Interviewer: The target is an HdeA/HdeB family protein from Pseudomonadota: MKRIAIASALALVGAVSTAQAATWRFDDAAYVTCREAHAMQPQARIELANFLAEHSARRHGIVIPEDTRGGELGLLVRGGCTLAPDAYLFTVIDRAIIAQQDKLPKR

The starting design is an 86-residue minibinder: SEELRELINRFTNALEKYLRDNGAEEEVRQQVKNIAKFPEFPDEDREAAKAALLVILPELKEEVKNSNYDELKELVEEVRKALKAM

This is the structural model for those sequences.
């Protein structure tokens, strides 16, 4: 039977990661926590979030239209990071995309 | 409100107990306690957290529906209703 995915999404805690510059490798970006991302310059934070969201969208076979990034998806990401600042940002983004995937275009 | 604060506290305590009883790591349980700060979040943060909770609570309800955690099952629904009324 499948595990408790909801409890994990609520309070995922990862190792501290070091977020770096404008060019991202996924292996580095995936370990940035919500708290660390919030401390970044706003433009860098948006670029990191878009990079991670694109990776999640590709894994789930969906497209994230430009006009939805500031809407419900963005609200869910901000909310998840508010509830769980020590969670990896990628985990929060991935969960938000899963929650919205029925409303998003398929590839 | 004081009613919401007490409801959220009861919810997070029940959820933390459920997670502890079911083997959740301490780090996961500590983040659940951060939810208890929900009533004190600034308005903008509280609005975002509400949206995230409204996604999570139905999933948690499904997770615990066949369990013996009757207080948690009741509190999940009570919190969901309180958030929708905000």
């Amino acid at each position: 039977m499948k595990r408790i995915a909801i409890a994990s999404a609520l309070a995922l805690v990862g190792a501290v990661s070091t977020a770096q510059a404008a060019t991202w490798r996924f292996d580095d970006a995936a370990y940035v926590t919500c708290r660390e991302a919030h401390a970044m310059q706003p433009q860098a934070r948006i670029e990191l979030a878009n990079f991670l969201a694109e990776h999640s969208a590709r894994r789930h076979g969906i497209v994230i239209p430009e006009d939805t990034r500031g809407g419900e998806l963005g609200l869910l990401v901000r909310g998840g990071c508010t509830l769980a600042p020590d969670a990896y940002l990628f985990t929060v983004i991935d969960r938000a995309i899963i929650a919205q995937q029925d409303k998003l275009p398929k590839r | 409100s004081e009613e919401l604060r007490e409801l959220i506290n009861r919810f997070t305590n029940a959820l933390e107990k459920y997670l502890r009883d079911n083997g959740a790591e301490e780090e996961v349980r500590q983040q659940v306690k951060n939810i208890a700060k929900f009533p004190e979040f600034p308005d903008e943060d509280r609005e975002a957290a509400k949206a995230a909770l409204l996604v999570i609570l139905p999933e948690l309800k499904e997770e615990v529906k066949n369990s013996n955690y009757d207080e948690l099952k009741e509190l999940v629904e009570e919190v969901r209703k309180a958030l929708k009324a905000m």

How does it sit on the target?

Designer: The structures and binding effects here all come from computation, not experiment. The binder's third helix lies along the target's L75 to L83, with salt bridges from binder E44 and E59 to target R78 and R95. Its second helix and the loop residue F41 cover the target's T82 to D86.

Interviewer: The first trial changes the binder's A to Q at position 52 and E to Y at position 59. A52 touches target G79, and E59 pairs with R95. Does this raise binding?

Designer: It doesn't; predicted binding falls. The binder shifts, Q52 spreads over target G79, G80 and L83, and Y59 meets target A9. Losing the salt bridge may be the cost, but the substitutions aren't separated.

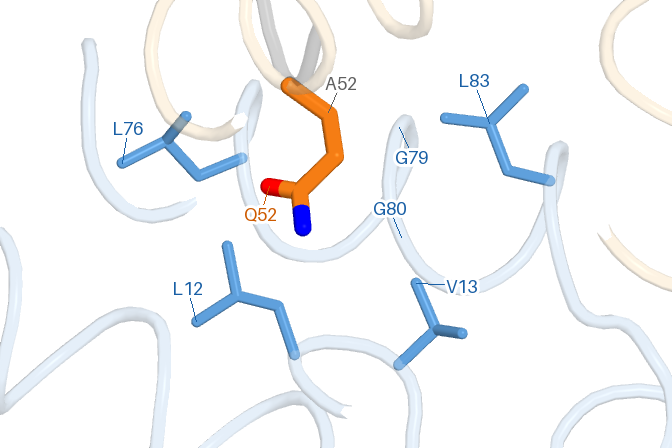
A to Q at position 52 near target G79, G80 and L83, with the old side chain gray, the new one orange and target residues blue. These views use one predicted model apiece and draw its polar contacts as dashes; some don't hold up in repeat predictions, and the text doesn't count them.

Interviewer: Suppose we introduce L to F at position 15, which has no stable contact, and A to P at position 49, which touches target L83. What happens?

Designer: Binding probably weakens. F15 grazes target L10 and P49 meets T82 and L83, but the binder moves, losing its hydrogen bond to T82 and salt bridge to R78. Proline lacks a backbone amide hydrogen and may disturb the third helix.

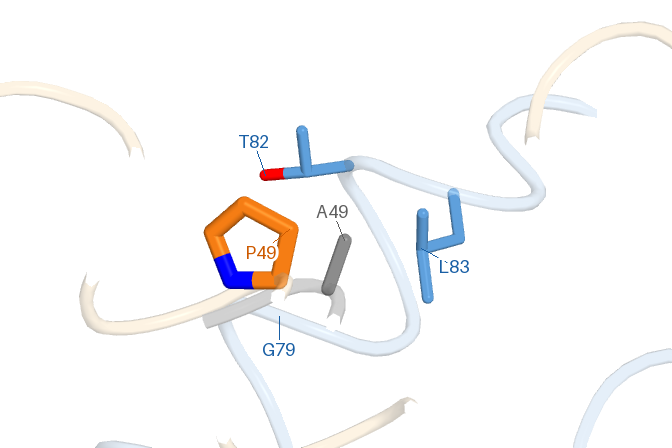
A to P at position 49, with target G79, T82 and L83.

Interviewer: Is the target held more firmly with Y to W at position 18 and A to Y at position 48? Y18 has no regular partner, and A48 rests against target R78.

Designer: No, far less firmly, by prediction. No reliable placement emerges, so there are no contacts to interpret. Tyrosine may be too large for alanine's space, though W18 could contribute.

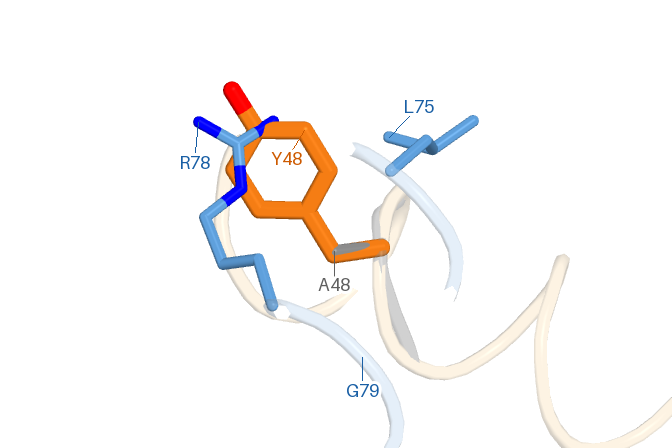
A to Y at position 48, overlaid on the parent's pose, with target L75, R78 and G79.

Interviewer: Take V to P at position 28 and E to K at position 47, in the second and third helices. Neither old residue keeps a target contact. Does this variant outperform the parent?

Designer: Yes, it is predicted to, and it becomes the parent. P28 stays free while K47 and A48 settle against target L75. As the binder shifts, N34 packs against target L83 but loses its bond to T82, and V55 leaves target L76. Lysine's long hydrocarbon stem may suit L75, although either substitution could be responsible.

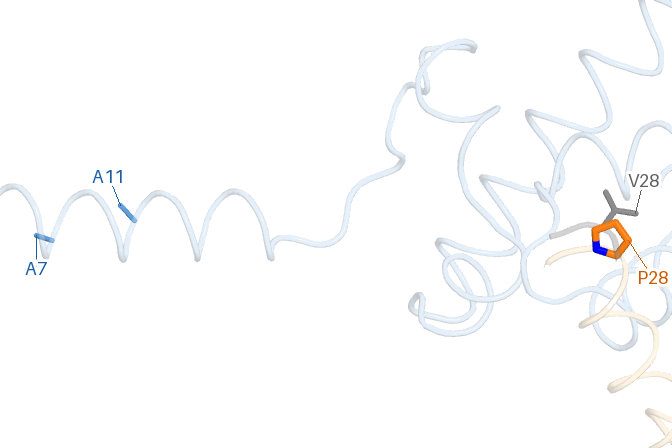
V to P at position 28, with target A7 and A11.

Interviewer: Does Q to V at position 31, where the second helix touches target A84, raise binding?

Designer: It does in the model, and it is carried forward. V31 still touches A84, while binder F41 gains target L83 and V55 regains target L76. A compact nonpolar side chain probably suits alanine's methyl group better than a flexible amide does.

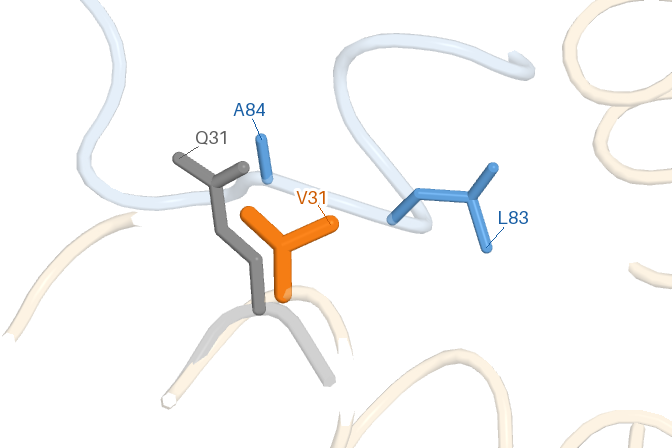
Q to V at position 31, with target L83 and A84.

Interviewer: What would happen with A to L at position 52 and E to W at position 59, replacing the partners of target G79 and R95?

Designer: Binding would probably weaken. L52 contacts target L76 and G79, W59 goes to target A9 and L12, and the repositioned binder loses contact with A84 and A99. Both trials that remove E59 fare worse, which suggests its salt bridge matters without proving it.

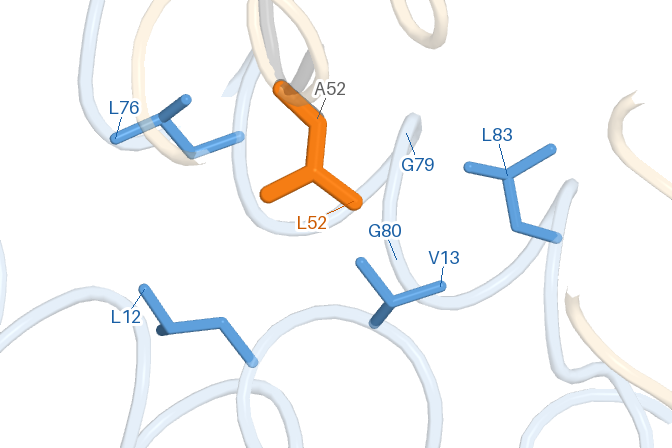
A to L at position 52, with the parent overlaid on the new pose, near target L76, G79 and G80.

Interviewer: I'm curious whether A to T at position 49, against target L83, gives a firmer hold.

Designer: No, the predicted hold is about as firm, so the parent stays. T49 keeps that contact. Binder V31 gains target L83, but F41 loses it and V55 leaves target L76. Threonine seems to fit while merely redistributing the packing.

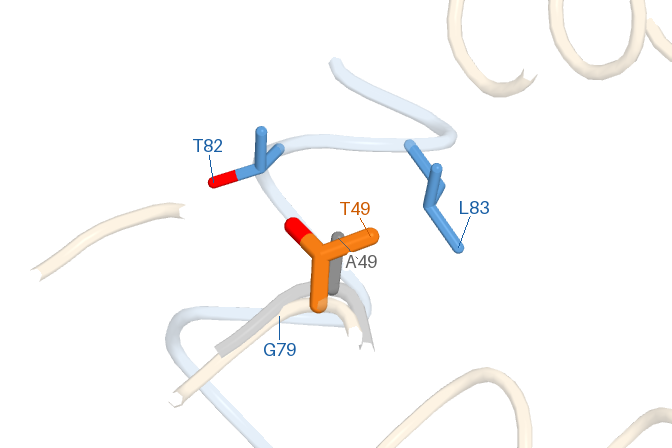
A to T at position 49, with target G79, T82 and L83.

Interviewer: Binder N34 lies against target L83 and hydrogen-bonds to its backbone. Is it fair to say N to L at position 34 beats the parent?

Designer: No, it is predicted to underperform. L34 touches target L83 and P85, but its side chain cannot hydrogen-bond, and binder E44 also loses its salt bridge. Extra nonpolar contact probably fails to repay leaving a backbone group without its partner.

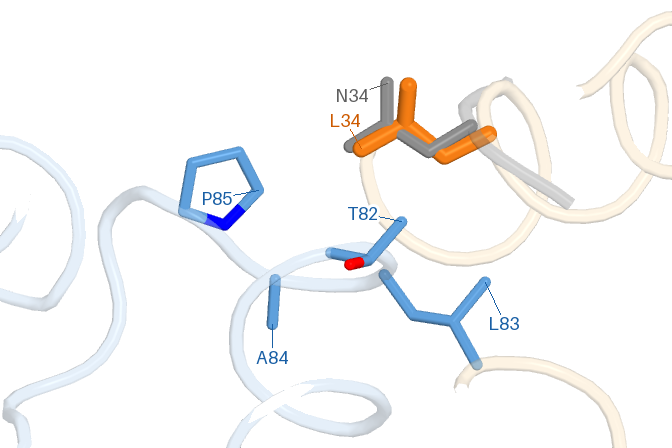
N to L at position 34, with target T82, L83, A84 and P85.

Interviewer: Say whether E to S at position 40 with V to I at position 76 raises binding. Neither binder residue steadily touches the target.

Designer: It doesn't; computed binding is flat. The new residues, in the second and fourth helices, also stay off the target, which likely explains it.

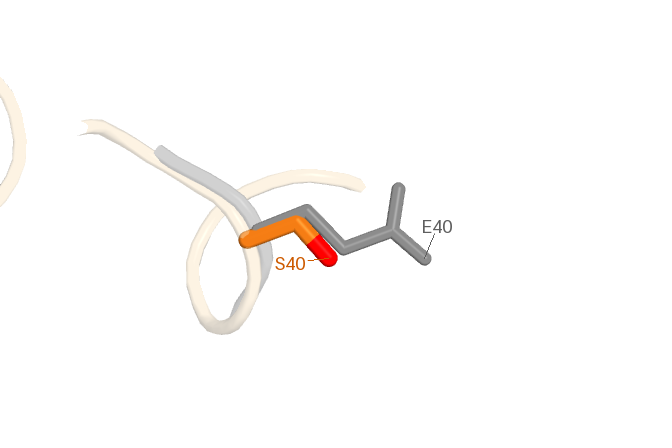
E to S at position 40, with no target residue close enough to draw.

Interviewer: Suppose we make E to N at position 44 and D to R at position 45. E44 pairs with target R78, and D45 just brushes T82.

Designer: Binding likely drops sharply. N44 has no lasting contact, R45 lies against target T82, and binder F41 loses L83. Removing both acids and adding a positive charge near target R78 plausibly turns attraction into repulsion, though each substitution's share is unknown.

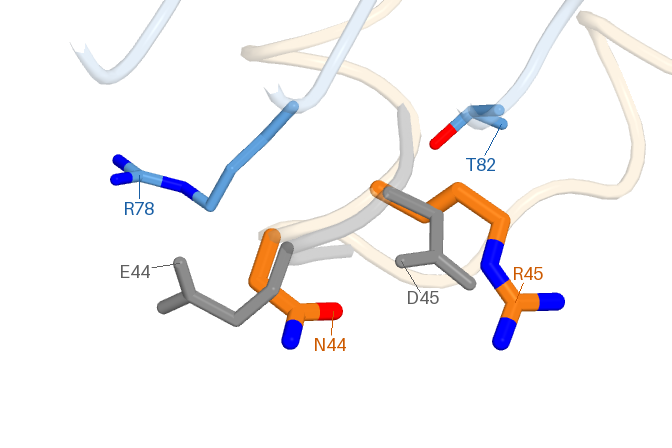
E to N at position 44 and D to R at position 45, with target R78 and T82.

Interviewer: Do F to W at position 41 and L to I at position 53 tighten the grip? F41 covers target T82 and L83, and L53 also meets L83.

Designer: No, the modelled grip is much the same. W41 covers the same residues, while I53 only skims L83. Another aromatic ring seems acceptable in the loop, although opposing effects could be cancelling.

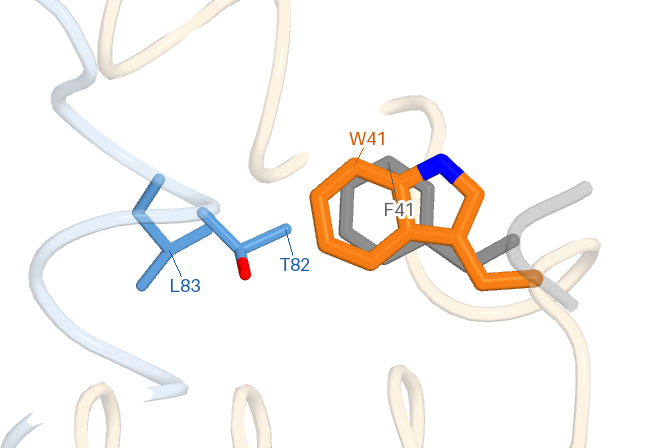
F to W at position 41, with target T82 and L83.

Interviewer: Does A to F at position 52, over target G79, outperform the parent?

Designer: It does in the prediction, and becomes the new parent. F52 covers target G79 and G80. Glycines have no side chain, so they probably leave a flat stretch where a ring can lie. Binder D45 also settles against target T82. E44 loses its salt bridge to target R78, so that particular pairing appears dispensable.

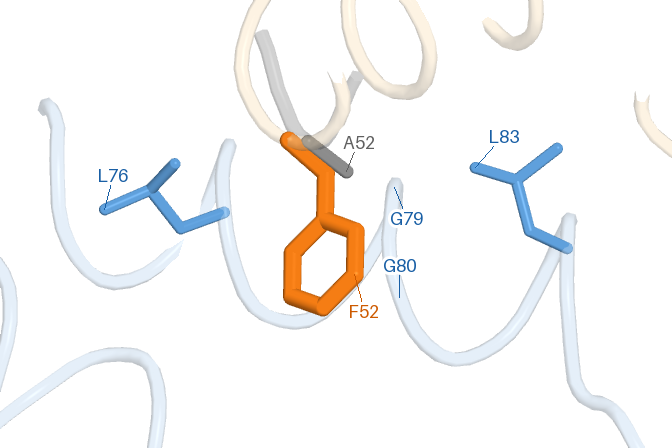
A to F at position 52, with target L76, G79, G80 and L83.

Interviewer: Does A to S at position 49, again facing target L83, raise binding?

Designer: It doesn't; predicted binding is level, and alanine stays. S49 keeps the L83 contact. As with threonine, a small side chain seems to fit, with no evident benefit from the hydroxyl.

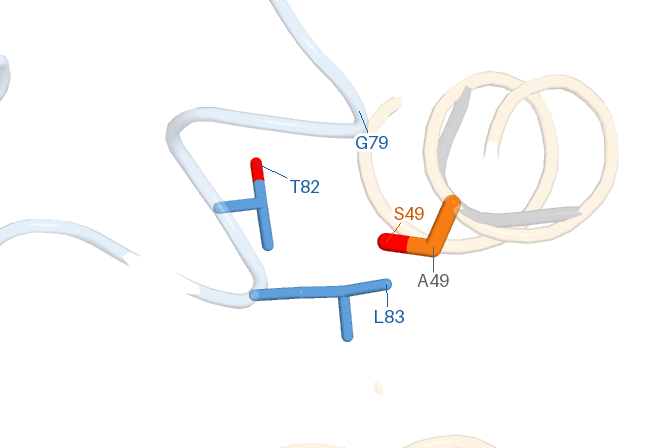
A to S at position 49, with the parent overlaid on the new pose, near target G79, T82 and L83.

Interviewer: Binder A51, in the third helix, rests on target L75. What would A to Y at position 51 do?

Designer: It would probably weaken binding. Y51 keeps L75 and reaches target E72, so the contacts alone don't explain the decline. The position may have little room for bulk.

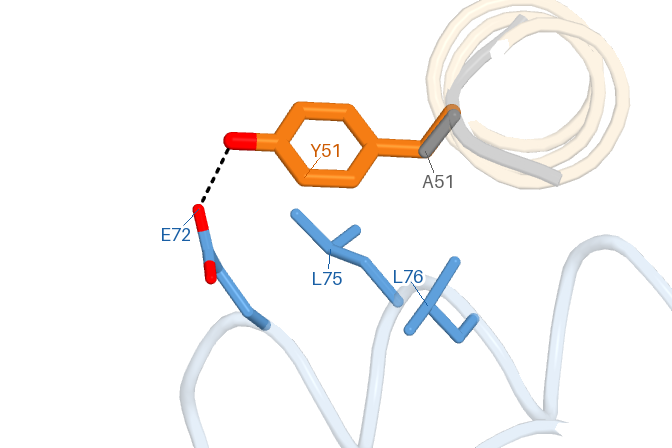
A to Y at position 51, with target E72, L75 and L76.

Interviewer: And does A to V at position 51, at that same L75 contact, leave the target more firmly bound?

Designer: No, less firmly, as modelled. V51 touches target L75 and L76, but binder K47 comes off L75. With tyrosine and valine both worse, alanine's small size probably helps this helix sit close.

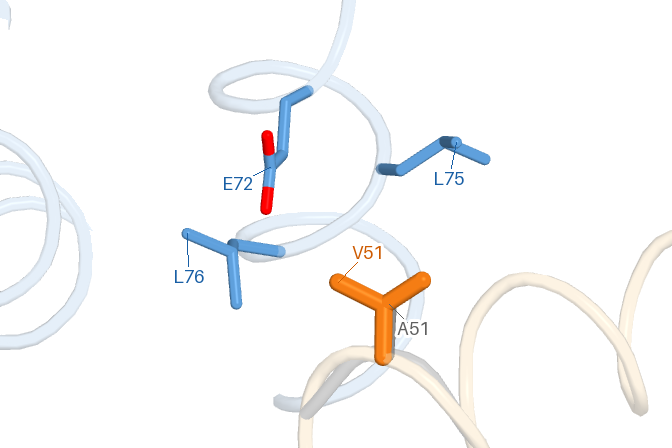
A to V at position 51, with target E72, L75 and L76.

Interviewer: Binder A85, in the fourth helix, has no stable target contact. Would you say A to N at position 85 outperforms the parent?

Designer: No, predicted performance is on par. N85 finds no partner either, presumably because it lies away from the interface.

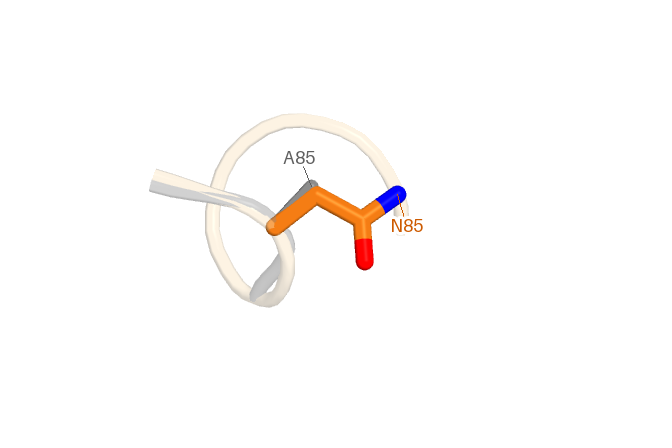
A to N at position 85, with the parent overlaid on the new pose and no target residue close enough to draw.

Interviewer: Say whether F to V at position 41, replacing the ring over target T82 and L83, raises binding.

Designer: It doesn't; it greatly lowers predicted binding. V41 keeps T82 but not L83, and binder V31 and D45 lose their packing on target A84 and T82. Since the tryptophan variant holds up, a large ring probably spans this patch and steadies its neighbours in a way valine cannot.

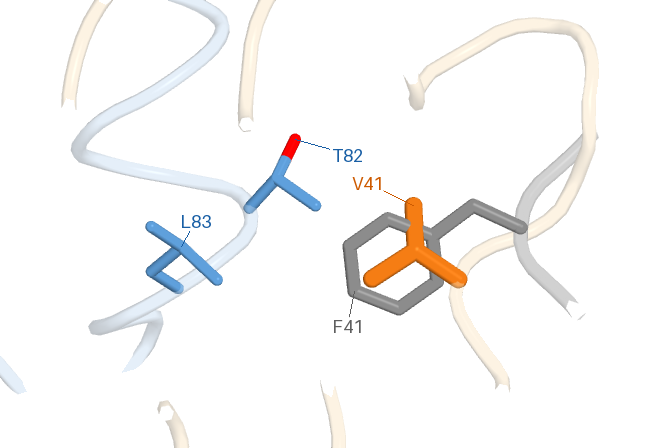
F to V at position 41, with target T82 and L83.

Interviewer: Which design comes out best overall?

Designer: The one carrying V to P at position 28, Q to V at position 31, E to K at position 47 and A to F at position 52. Its predicted binding is far better than the starting design's, and its interface is modelled with confidence.

Its sequence is: SEELRELINRFTNALEKYLRDNGAEEEPRQVVKNIAKFPEFPDEDRKAAKAFLLVILPELKEEVKNSNYDELKELVEEVRKALKAM

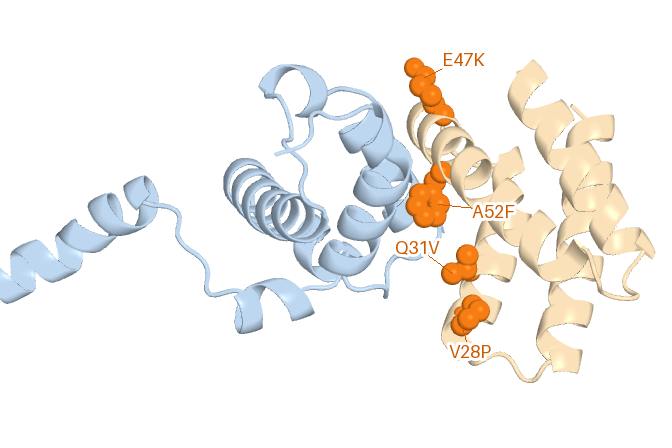
The whole final complex, with the target pale blue, the binder pale orange and side chains that differ from the start as orange spheres.

Interviewer: So what does this target want from a binder?

Designer: The predictions favor close, mostly nonpolar packing along the target's L75 to A84. On the binder, that means an aromatic ring at 41 over target T82 and L83, phenylalanine at 52 over G79 and G80, and valine at 31 against A84. They favor alanine at binder position 51 and probably 48, while 49 accepts alanine, serine or threonine. Binder K47, beside target L75, is supported only together with P28.

Around that core, they favor keeping the binder's polar partners: N34 for the backbone of target L83, probably E59 for R95, and acidic character at 44 and 45 for R78, which pairs with binder D45 in the final design. They argue against shrinking the ring at 41 to valine, enlarging 51 or making 34 nonpolar. Less certainly, because these come in paired substitutions, they also disfavor bulk at 48, proline at 49 and positive charge at 45.